# Antibody replacements against a bacterial DUF4326 protein

The surface this antibody Fv covers on its target, a bacterial DUF4326 domain-containing protein, consists mostly of loops, where charged side chains sit among prolines, glycines and hydrophobic residues. All structures and outcomes here are computed, and none is measured.

Target: MTKPKVLRRGGIGVPRDAIYVGRPTKWGNPYVIGRDGTRKAVIQKYRLWLEGNEDLLAALPDLRGKTLTCWCAPRACHADILLEKANA

Starting binder: VH: QVQLQQSGPRLVRPSQTLSLTCAISGDSITNSAADWSWIRQSPSRGLEWLGRTAYYYRWINDYAVSVKSRITVNPDTSRNQFTLQLNSVTPEDTALYYCARGKGPDKESGWALDYWGQGTLVTVSS VL: QSALTQPASVSGSPGQSITISCTGTSSNLGDDGEVSWYQQHPDKAPKVLLYEVSKRASGVSSRFSGSKSGNTASLTISGLQAEDQADYHCSSVDENLGFVFGGGTKLTVL

Predicted complex (target, then binder):
């Protein structure tokens, strides 16, 4: 019944069944802050990239209800998009 | 010790295609943590990023708005190199051309052009 | 005109501190905008000094530091040395133009 959330990889309290969604996994964001825009812009680019990727969209159920981890937490990142889409 | 070695012709006539090659040693062009850029430098424009290629589960290309209609950056995995193709050149394309690796050190943020080629001065002239 | 504005030149004496500015807009250096800085000696390729506003690249002296306030980023060089005489370029990503460089600043050490 706990709400799924995004935590920093390697942080205290990360469940053992958490799913790492950073690079180099298929869930990683190919867009980089400082190259492809600001944090906000890069997250929006990730949303569009994810929405155009049928293989990733089909795999989203694997993330439903799971804690997601990345190196970006607690700052906003692409994992927030994955959390939103997987649990919608 | 990443090294980038450039090659290609130094003189190109107007309306032709400028083609340059950047060979990579000490890293792989398919390194998913890196991207591979072309930059040029001229007295009137300074440094100008032109475009990049990168591999992350598929090839991704991005080009500067100013050259988007004329540019192609092509990876060659078998030779571990990438090329710049700039079509329909004019004298305004005369510049010192560089290739460079872009990389963030260990995170999904932070990015810089950390290794550069030696530069190739390309003159576009009749 | 570059999307990022730098002074054309700055000068300083050995041992002094100097600051080079890089001014953009909300579309490139606003809020969470990032800046990188490159040093370029004559007839050499640029070399990265700083990225992500203030992080030093490997092997870069702690005499180089960076900050950003509003739409203006700053590179500060403390303990100025003769070999710091070079061109300095800032860079960022513009929401509309993509990756951009400043016009460059020539630092002269007198």
């Amino acid at each position: 019944m706990t709400k799924p959330k995004v935590l920093r990889r390697g942080g205290i309290g990360v469940p053992r069944d958490a799913i790492y969604v950073g690079r180099p996994t298929k869930w990683g964001n190919p867009y980089v802050i400082g190259r492809d825009g600001t944090r906000k812009a890069v997250i929006q680019k990730y949303r569009l990239w994810l929405e155009g990727n049928e293989d990733l969209l089909a795999a989203l159920p694997d993330l439903r209800g799971k804690t997601l981890t990345c190196w970006c937490a607690p700052r906003a990142c692409h994992a927030d998009i994955l959390l939103e889409k997987a649990n919608a | 010790q990443v090294q980038l070695q450039q090659s290609g012709p130094r003189l190109v006539r107007p309306s032709q295609t400028l083609s340059l090659t950047c060979a990579i040693s000490g890293d792989s062009i398919t390194n998913s943590a890196a991207d591979w850029s072309w930059i040029r430098q001229s007295p009137s424009r300074g440094l100008e990023w032109l475009g990049r290629t990168a591999y992350y589960y598929r090839w991704i290309n991005d080009y500067a708005v100013s050259v988007k209609s004329r540019i192609t950056v092509n990876p060659d995995t078998s030779r571990n190199q990438f090329t710049l193709q700039l079509n329909s050149v004019t004298p305004e394309d005369t510049a010192l051309y560089y290739c460079a690796r872009g990389k963030g050190p260990d995170k999904e943020s932070g990015w810089a052009l950390d290794y550069w080629g030696q530069g190739t001065l390309v003159t576009v002239s009749s | 005109q570059s999307a990022l504005t730098q002074p054309a030149s700055v000068s300083g004496s050995p041992g002094q501190s100097i600051t080079i500015s890089c001014t953009g807009t909300s579309s490139n250096l606003g809020d969470d905008g990032e800046v990188s800085w490159y040093q370029q000696h004559p007839d050499k390729a640029p070399k990265v000094l700083l990225y992500e506003v203030s992080k030093r690249a490997s092997g870069v002296s702690s005499r180089f530091s960076g900050s950003k306030s509003g739409n203006t980023a700053s590179l500060t060089i403390s303990g100025l040395q003769a070999e710091d005489q070079a061109d300095y370029h800032c860079s960022s990503v513009d929401e509309n133009l993509g990756f951009v460089f400043g016009g460059g600043t020539k630092l002269t050490v007198l």

Binder residues carry H: or L: for the heavy or light chain, numbered sequentially along each; target residues have no prefix. Each mutant is made from the incumbent, the best design so far, and compared with it.

## H:A54L

Q: H:A54, in CDR-H2, has no stable target contact. Would H:A54L likely compromise the binder's hold?

A: Unlikely; the hold is predicted to tighten, and the replacement is kept. Leucine makes no stable contact either, but H:I60 now meets W49 and H:K107 meets W71, suggesting an indirect effect.

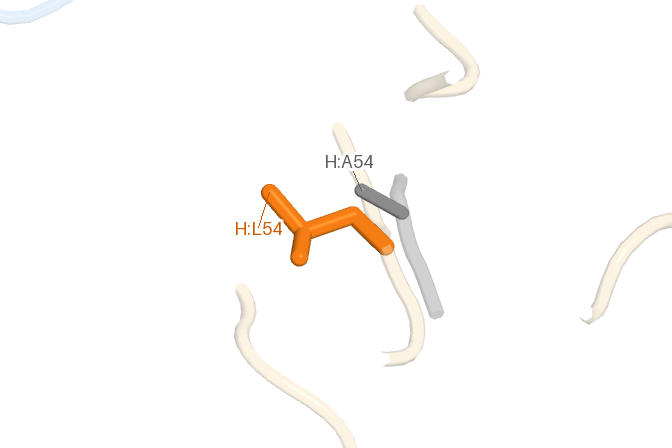
H:A54L, with the old side chain gray and the new orange; target residues, blue in close-ups, are too distant to appear. Here and below, any dashes link polar atoms that lie close in one sampled model; the text follows the consensus of the predictions, so the two can differ.

## H:S32M and H:Y56R

Q: H:S32 in CDR-H1 makes a backbone hydrogen bond to R23. H:Y56 in CDR-H2 lies against R23, P24, G28 and P30 and hydrogen-bonds to the T25 backbone. Are H:S32M and H:Y56R worth making?

A: Probably not; binding is predicted to fall sharply, so the incumbent stays. The mutant cannot be placed reliably. Arginine near R23 may be repelled, though this pair cannot apportion blame.

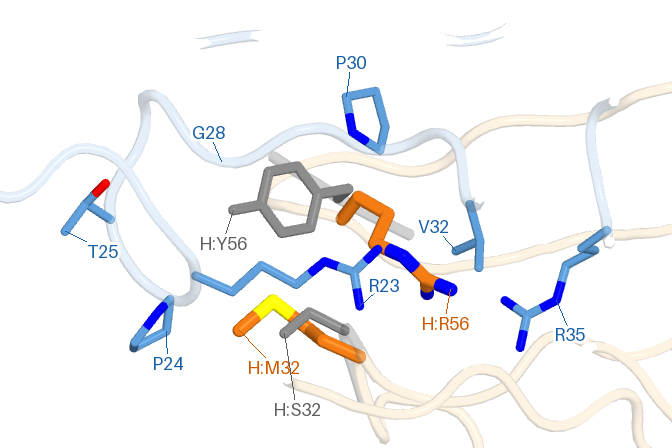
H:S32M and H:Y56R with target R23, P24, T25, G28 and P30.

## H:P105M and L:D32Y

Q: H:P105 in CDR-H3 touches V32, and L:D32 in CDR-L1 touches T38. How would you characterise the outcome of H:P105M with L:D32Y?

A: Impaired binding is predicted, and neither is kept. Tyrosine meets G37 and A41 and hydrogen-bonds to the D36 backbone, but methionine finds no lasting partner. H:K107 also leaves W71, and L:V93 leaves G37. Losing proline's rigidity may contribute.

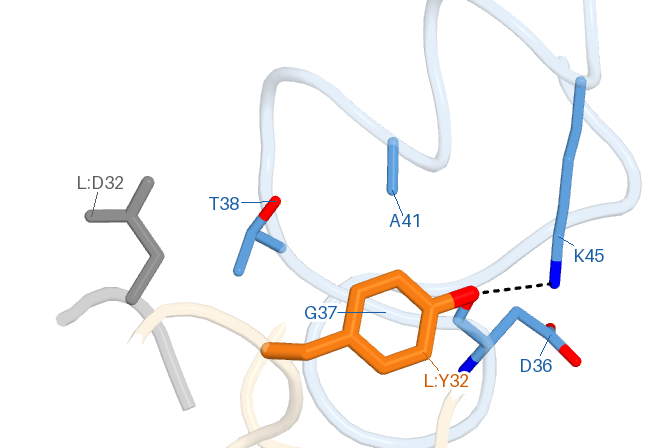
L:D32Y with target D36, G37, T38, A41 and K45, the old binder overlaid on the new pose.

## L:G33N

Q: L:G33 in CDR-L1 only grazes T38. Would L:G33N likely weaken the hold?

A: Unlikely; a tighter hold is predicted, and this becomes the incumbent. Asparagine also just grazes T38, so its own contacts do not explain the gain. Elsewhere, H:R52 settles against R35 and H:S109 against I33.

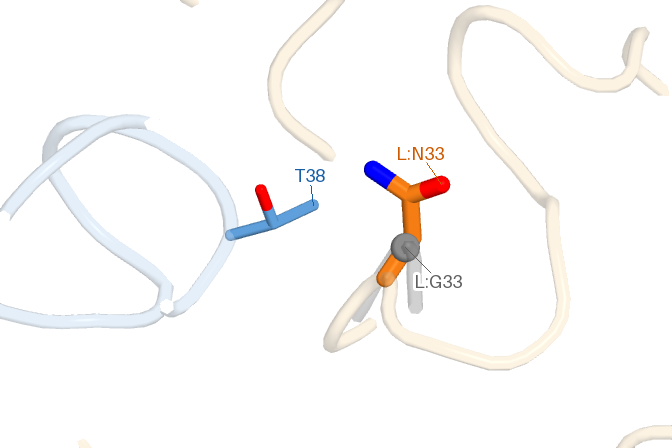
L:G33N with target T38.

## H:I60V

Q: H:I60 in CDR-H2 rests against P30 and W49. Is H:I60V worth it?

A: Probably not; binding is predicted to fall, so isoleucine stays. Valine keeps both partners and adds Y31, but H:Y57 loses its hydrogen bond to K26 and H:R52 its packing against R35. The shorter side chain may shift how the loop sits.

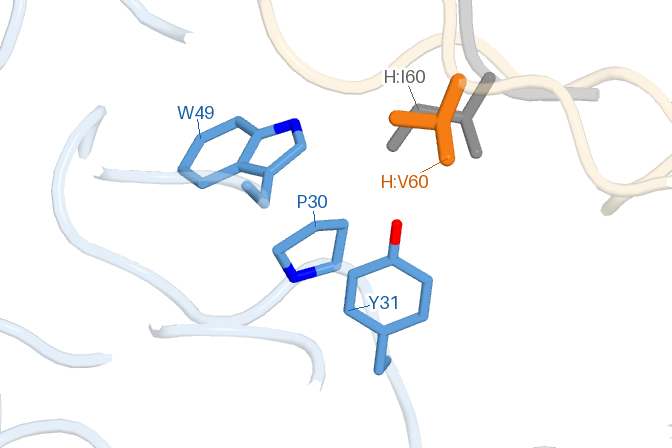
H:I60V with target P30, Y31 and W49.

## H:S109M and L:N33D

Q: H:S109 in CDR-H3 contacts I33, while L:N33 brushes T38. What is the binding outcome of H:S109M with L:N33D?

A: Greatly impaired binding is predicted, and both are dropped. No dependable binding arrangement emerges. Methionine may crowd I33, or the new aspartate may repel its acidic neighbours L:D32 and L:E34.

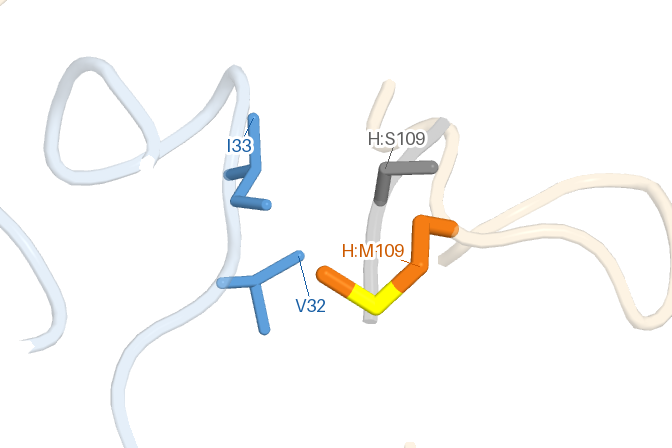
H:S109M with target V32 and I33, the mutant overlaid on the earlier design's pose.

## H:I60L and H:W111E

Q: H:I60 contacts P30 and W49, and H:W111 in CDR-H3 lies against R35. Would H:I60L with H:W111E likely compromise the hold?

A: Yes, severely, by prediction; the incumbent stands. The mutant's position on the target is uncertain. Glutamate complements arginine's charge but lacks tryptophan's broad face, and leucine branches differently from isoleucine. Either could matter.

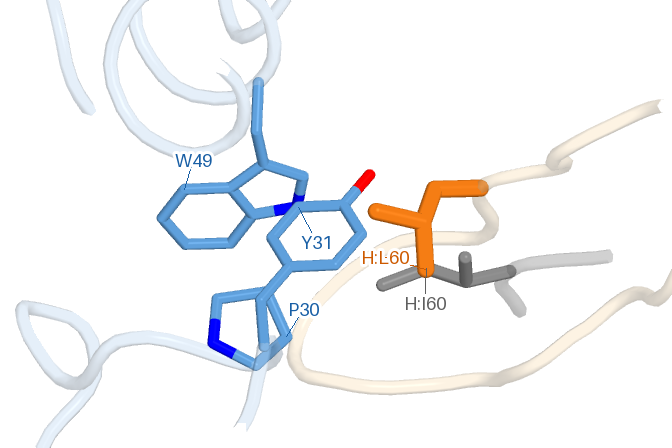
H:I60L with target P30, Y31 and W49.

## H:Y56R

Q: H:Y56 nestles among R23, P24, G28 and P30, hydrogen-bonding to the T25 backbone. Is H:Y56R alone worthwhile?

A: Probably not; a steep fall in binding is predicted, and tyrosine stays. Again no reliable complex emerges, so this replacement does harm even without H:S32M. It probably sacrifices ring packing while bringing positive charge near R23 and K26.

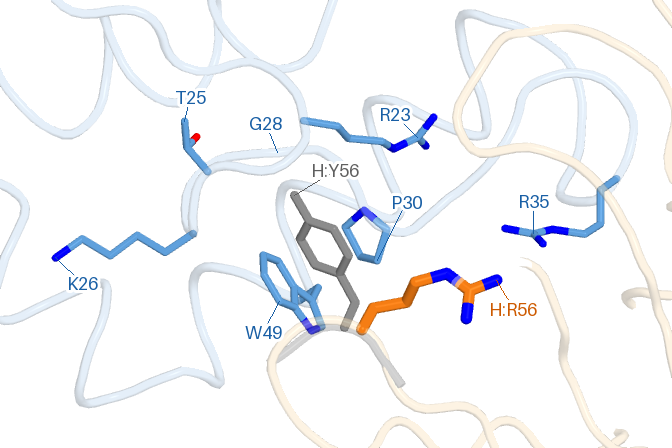
H:Y56R with target R23, T25, K26, G28, P30, R35 and W49.

## H:Y56H

Q: Given the same tyrosine contacts, from R23 to P30, how would you characterise H:Y56H?

A: Impaired binding is predicted, and it is not kept. Histidine touches G28, P30 and W49 and hydrogen-bonds to the G28 backbone, giving up R23, P24 and T25. Neighbouring H:Y57 loses its bonds to the P24 and K26 backbone. A smaller ring seems to do only part of tyrosine's job.

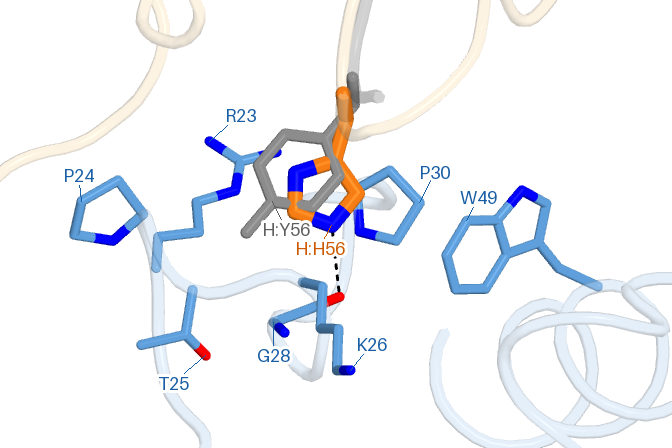
H:Y56H with target R23, P24, T25, K26, G28, P30 and W49.

## H:A33L and H:R52I

Q: H:A33 in CDR-H1 scarcely reaches R23. H:R52 in CDR-H2 forms a salt bridge with D36 and lies against the like-charged R35. Would H:A33L with H:R52I likely loosen the hold?

A: Unlikely; the hold is expected to tighten, and both are carried forward. Leucine rests against R23, isoleucine keeps the R35 contact, and L:V93 gains G34. Added packing and relief of repulsion may together outweigh the lost salt bridge.

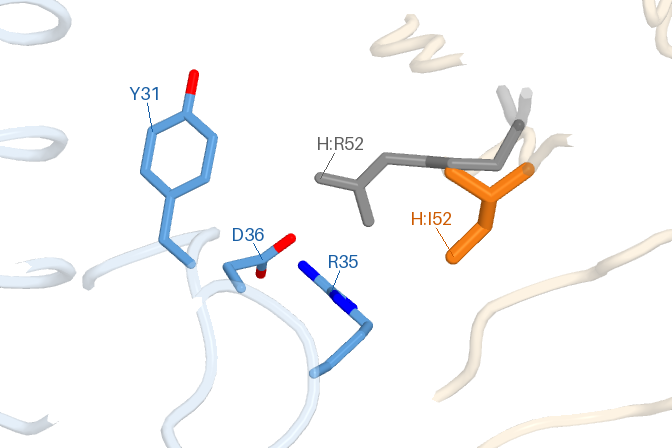
H:R52I with target Y31, R35 and D36.

## H:R58L and H:W111Y

Q: H:R58 in CDR-H2 leans on W49, while H:W111 covers V32 and R35. Are H:R58L and H:W111Y worth making?

A: Probably not; predicted binding drops greatly, and neither is kept. Leucine only skims W49 and N53, whereas tyrosine retains V32 and R35 and adds G34. Poorer cover of W49, the smaller ring, or both may be responsible.

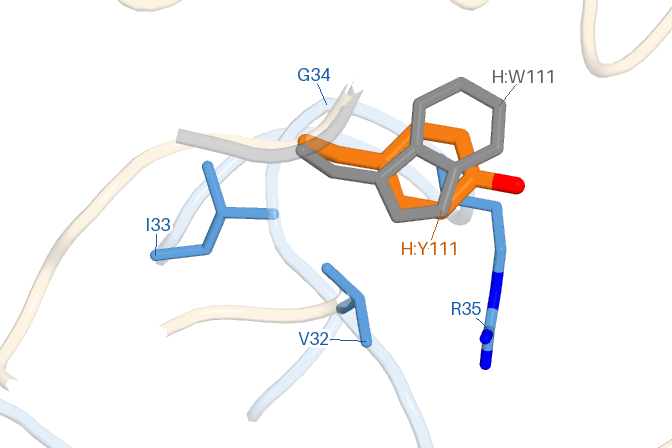
H:W111Y with target V32, I33, G34 and R35.

## H:L33V and H:W111F

Q: H:L33 contacts R23, and H:W111 contacts V32 and R35. What outcome would you expect from H:L33V with H:W111F?

A: Impaired binding is predicted, so the incumbent remains. Valine hardly reaches R23, and phenylalanine keeps R35 but trades V32 for G34. The smaller side chains may cost more than H:E108 gains by touching C72 and forming a salt bridge with R39.

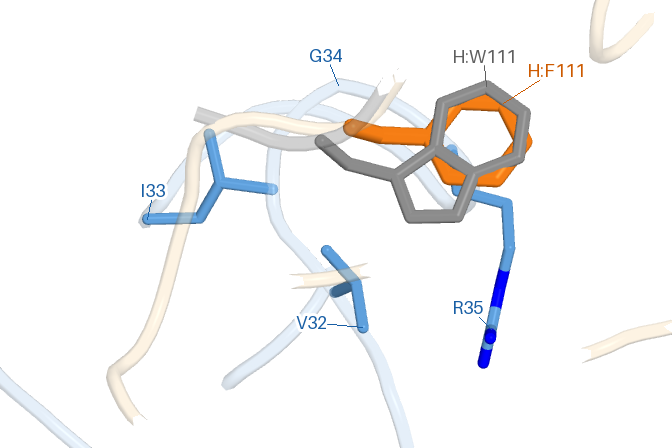
H:W111F with target V32, I33, G34 and R35.

## H:Y57Q and H:I60M

Q: H:Y57 in CDR-H2 lies along T25 and K26 and hydrogen-bonds to the P24 and K26 backbone. H:I60 touches P30 and W49. Would H:Y57Q with H:I60M likely compromise the hold?

A: Yes; a far weaker hold is predicted, and both are discarded. Glutamine retains only packing against K26, and methionine exchanges W49 for Y31. The lost hydrogen bonds are a plausible cause, though neither replacement is tested alone.

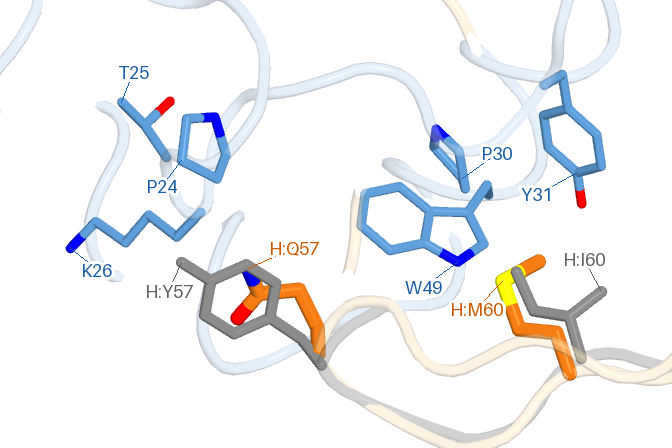
H:Y57Q and H:I60M with target P24, T25, K26, P30, Y31 and W49.

## H:L33M and H:D35N

Q: In CDR-H1, H:L33 touches R23, while H:D35 lies against R35 and forms a salt bridge with it. Is H:L33M with H:D35N worth it?

A: Probably not; binding is predicted to fall steeply, leaving the incumbent in place. Methionine still touches R23, but asparagine has no stable contact. Losing the salt bridge is the likelier explanation, although the pair does not isolate it.

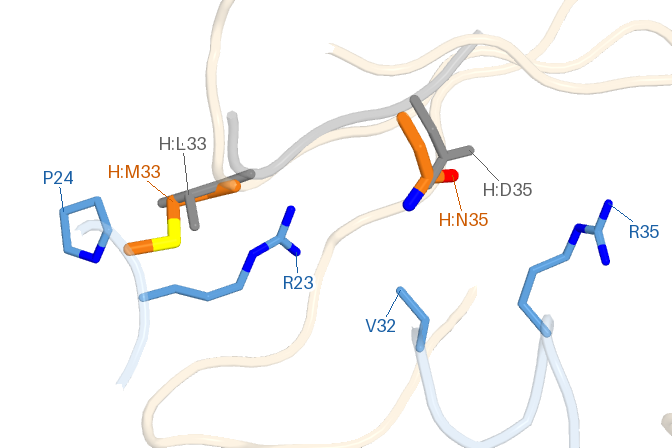
H:L33M and H:D35N with target R23, P24, V32 and R35.

## H:G104L and H:D106L

Q: Neither H:G104 nor H:D106, in CDR-H3, touches the target consistently. How would you characterise H:G104L with H:D106L?

A: Improved binding is predicted, making this the incumbent. Both leucines meet R23, and H:L104 also reaches V32. H:P105 and H:K107 gain backbone hydrogen bonds to R23, and H:E108 pairs backbone to backbone with I33. H:S32 and H:L33 release R23, while H:D35 loses packing against R35 but keeps its salt bridge. CDR-H3 appears to take over R23, perhaps by covering its hydrocarbon stem.

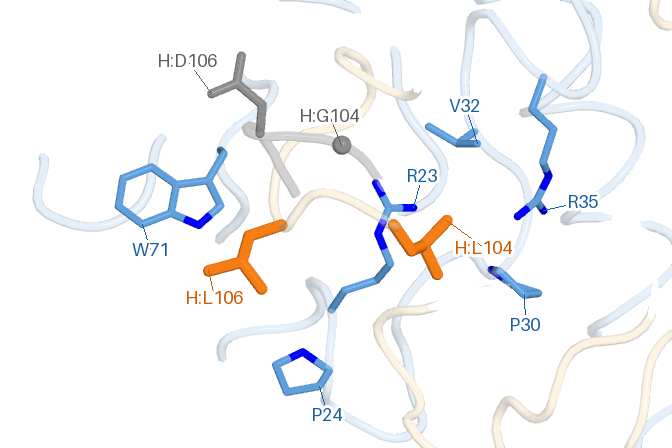
H:G104L and H:D106L with target R23, P24, P30, V32, R35 and W71, the old binder overlaid on the new pose.

## L:V93Y

Q: L:V93 in CDR-L3 sits against G34, R35 and G37. Would L:V93Y likely compromise the hold?

A: Unlikely; the predicted hold stays about the same, and valine is retained. Tyrosine touches R35, D36 and G37 and hydrogen-bonds to K45, but gives up G34, while H:R58 leaves W49. Gains and losses may cancel.

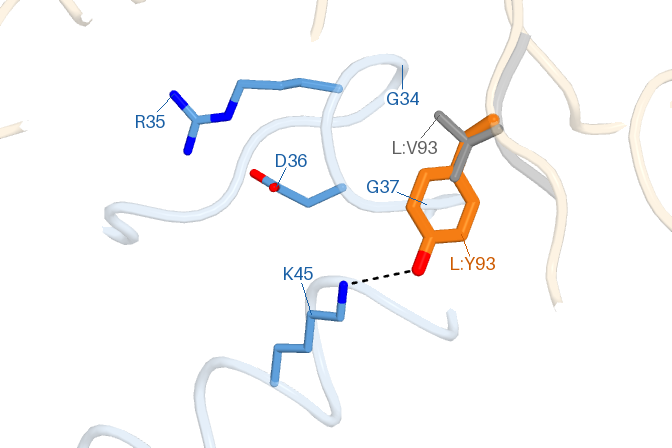
L:V93Y with target G34, R35, D36, G37 and K45.

## H:A33L, H:R52I, H:A54L, H:G104L, H:D106L and L:G33N together

The best design overall carries these replacements. It is predicted to bind far better than the start, and its interface is modelled with confidence.

Final binder: VH: QVQLQQSGPRLVRPSQTLSLTCAISGDSITNSLADWSWIRQSPSRGLEWLGITLYYYRWINDYAVSVKSRITVNPDTSRNQFTLQLNSVTPEDTALYYCARGKLPLKESGWALDYWGQGTLVTVSS VL: QSALTQPASVSGSPGQSITISCTGTSSNLGDDNEVSWYQQHPDKAPKVLLYEVSKRASGVSSRFSGSKSGNTASLTISGLQAEDQADYHCSSVDENLGFVFGGGTKLTVL

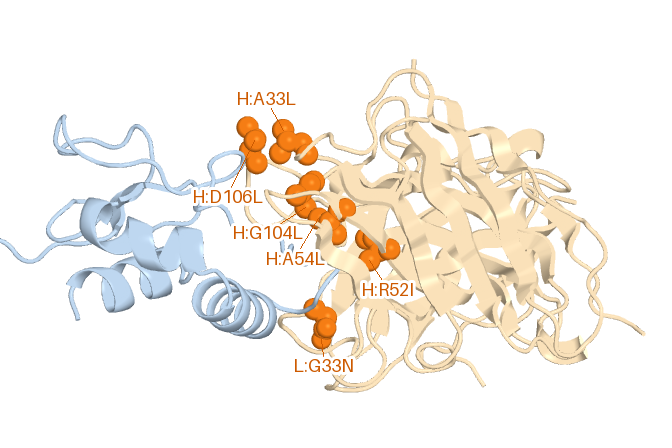
The whole final complex, with the target pale blue, the binder pale orange and side chains that differ from the start as orange spheres.

## What this target wants

Along the target's P24 to P30 loop and W49, the predictions favor tyrosines at H:56 and H:57, which combine ring packing with hydrogen bonds to the target backbone, plus arginine at H:58 and isoleucine at H:60. Single replacements support the choices at H:56 and H:60.

Around R35, they favor aspartate at H:35, an uncharged hydrophobic side chain at H:52 and tryptophan at H:111. Near R23, P24 and V32, they favor leucines at H:33, H:104 and H:106. These preferences all rest on paired replacements. H:L54 and L:N33 each help alone, apparently indirectly, and in the final model H:E108 forms salt bridges with R39 and R75.

The predictions argue against arginine or histidine at H:56 and against shortening H:I60. Less directly, they also discourage positive charge beside R35, neutralising H:D35, and giving up the large rings of H:Y57 and H:W111.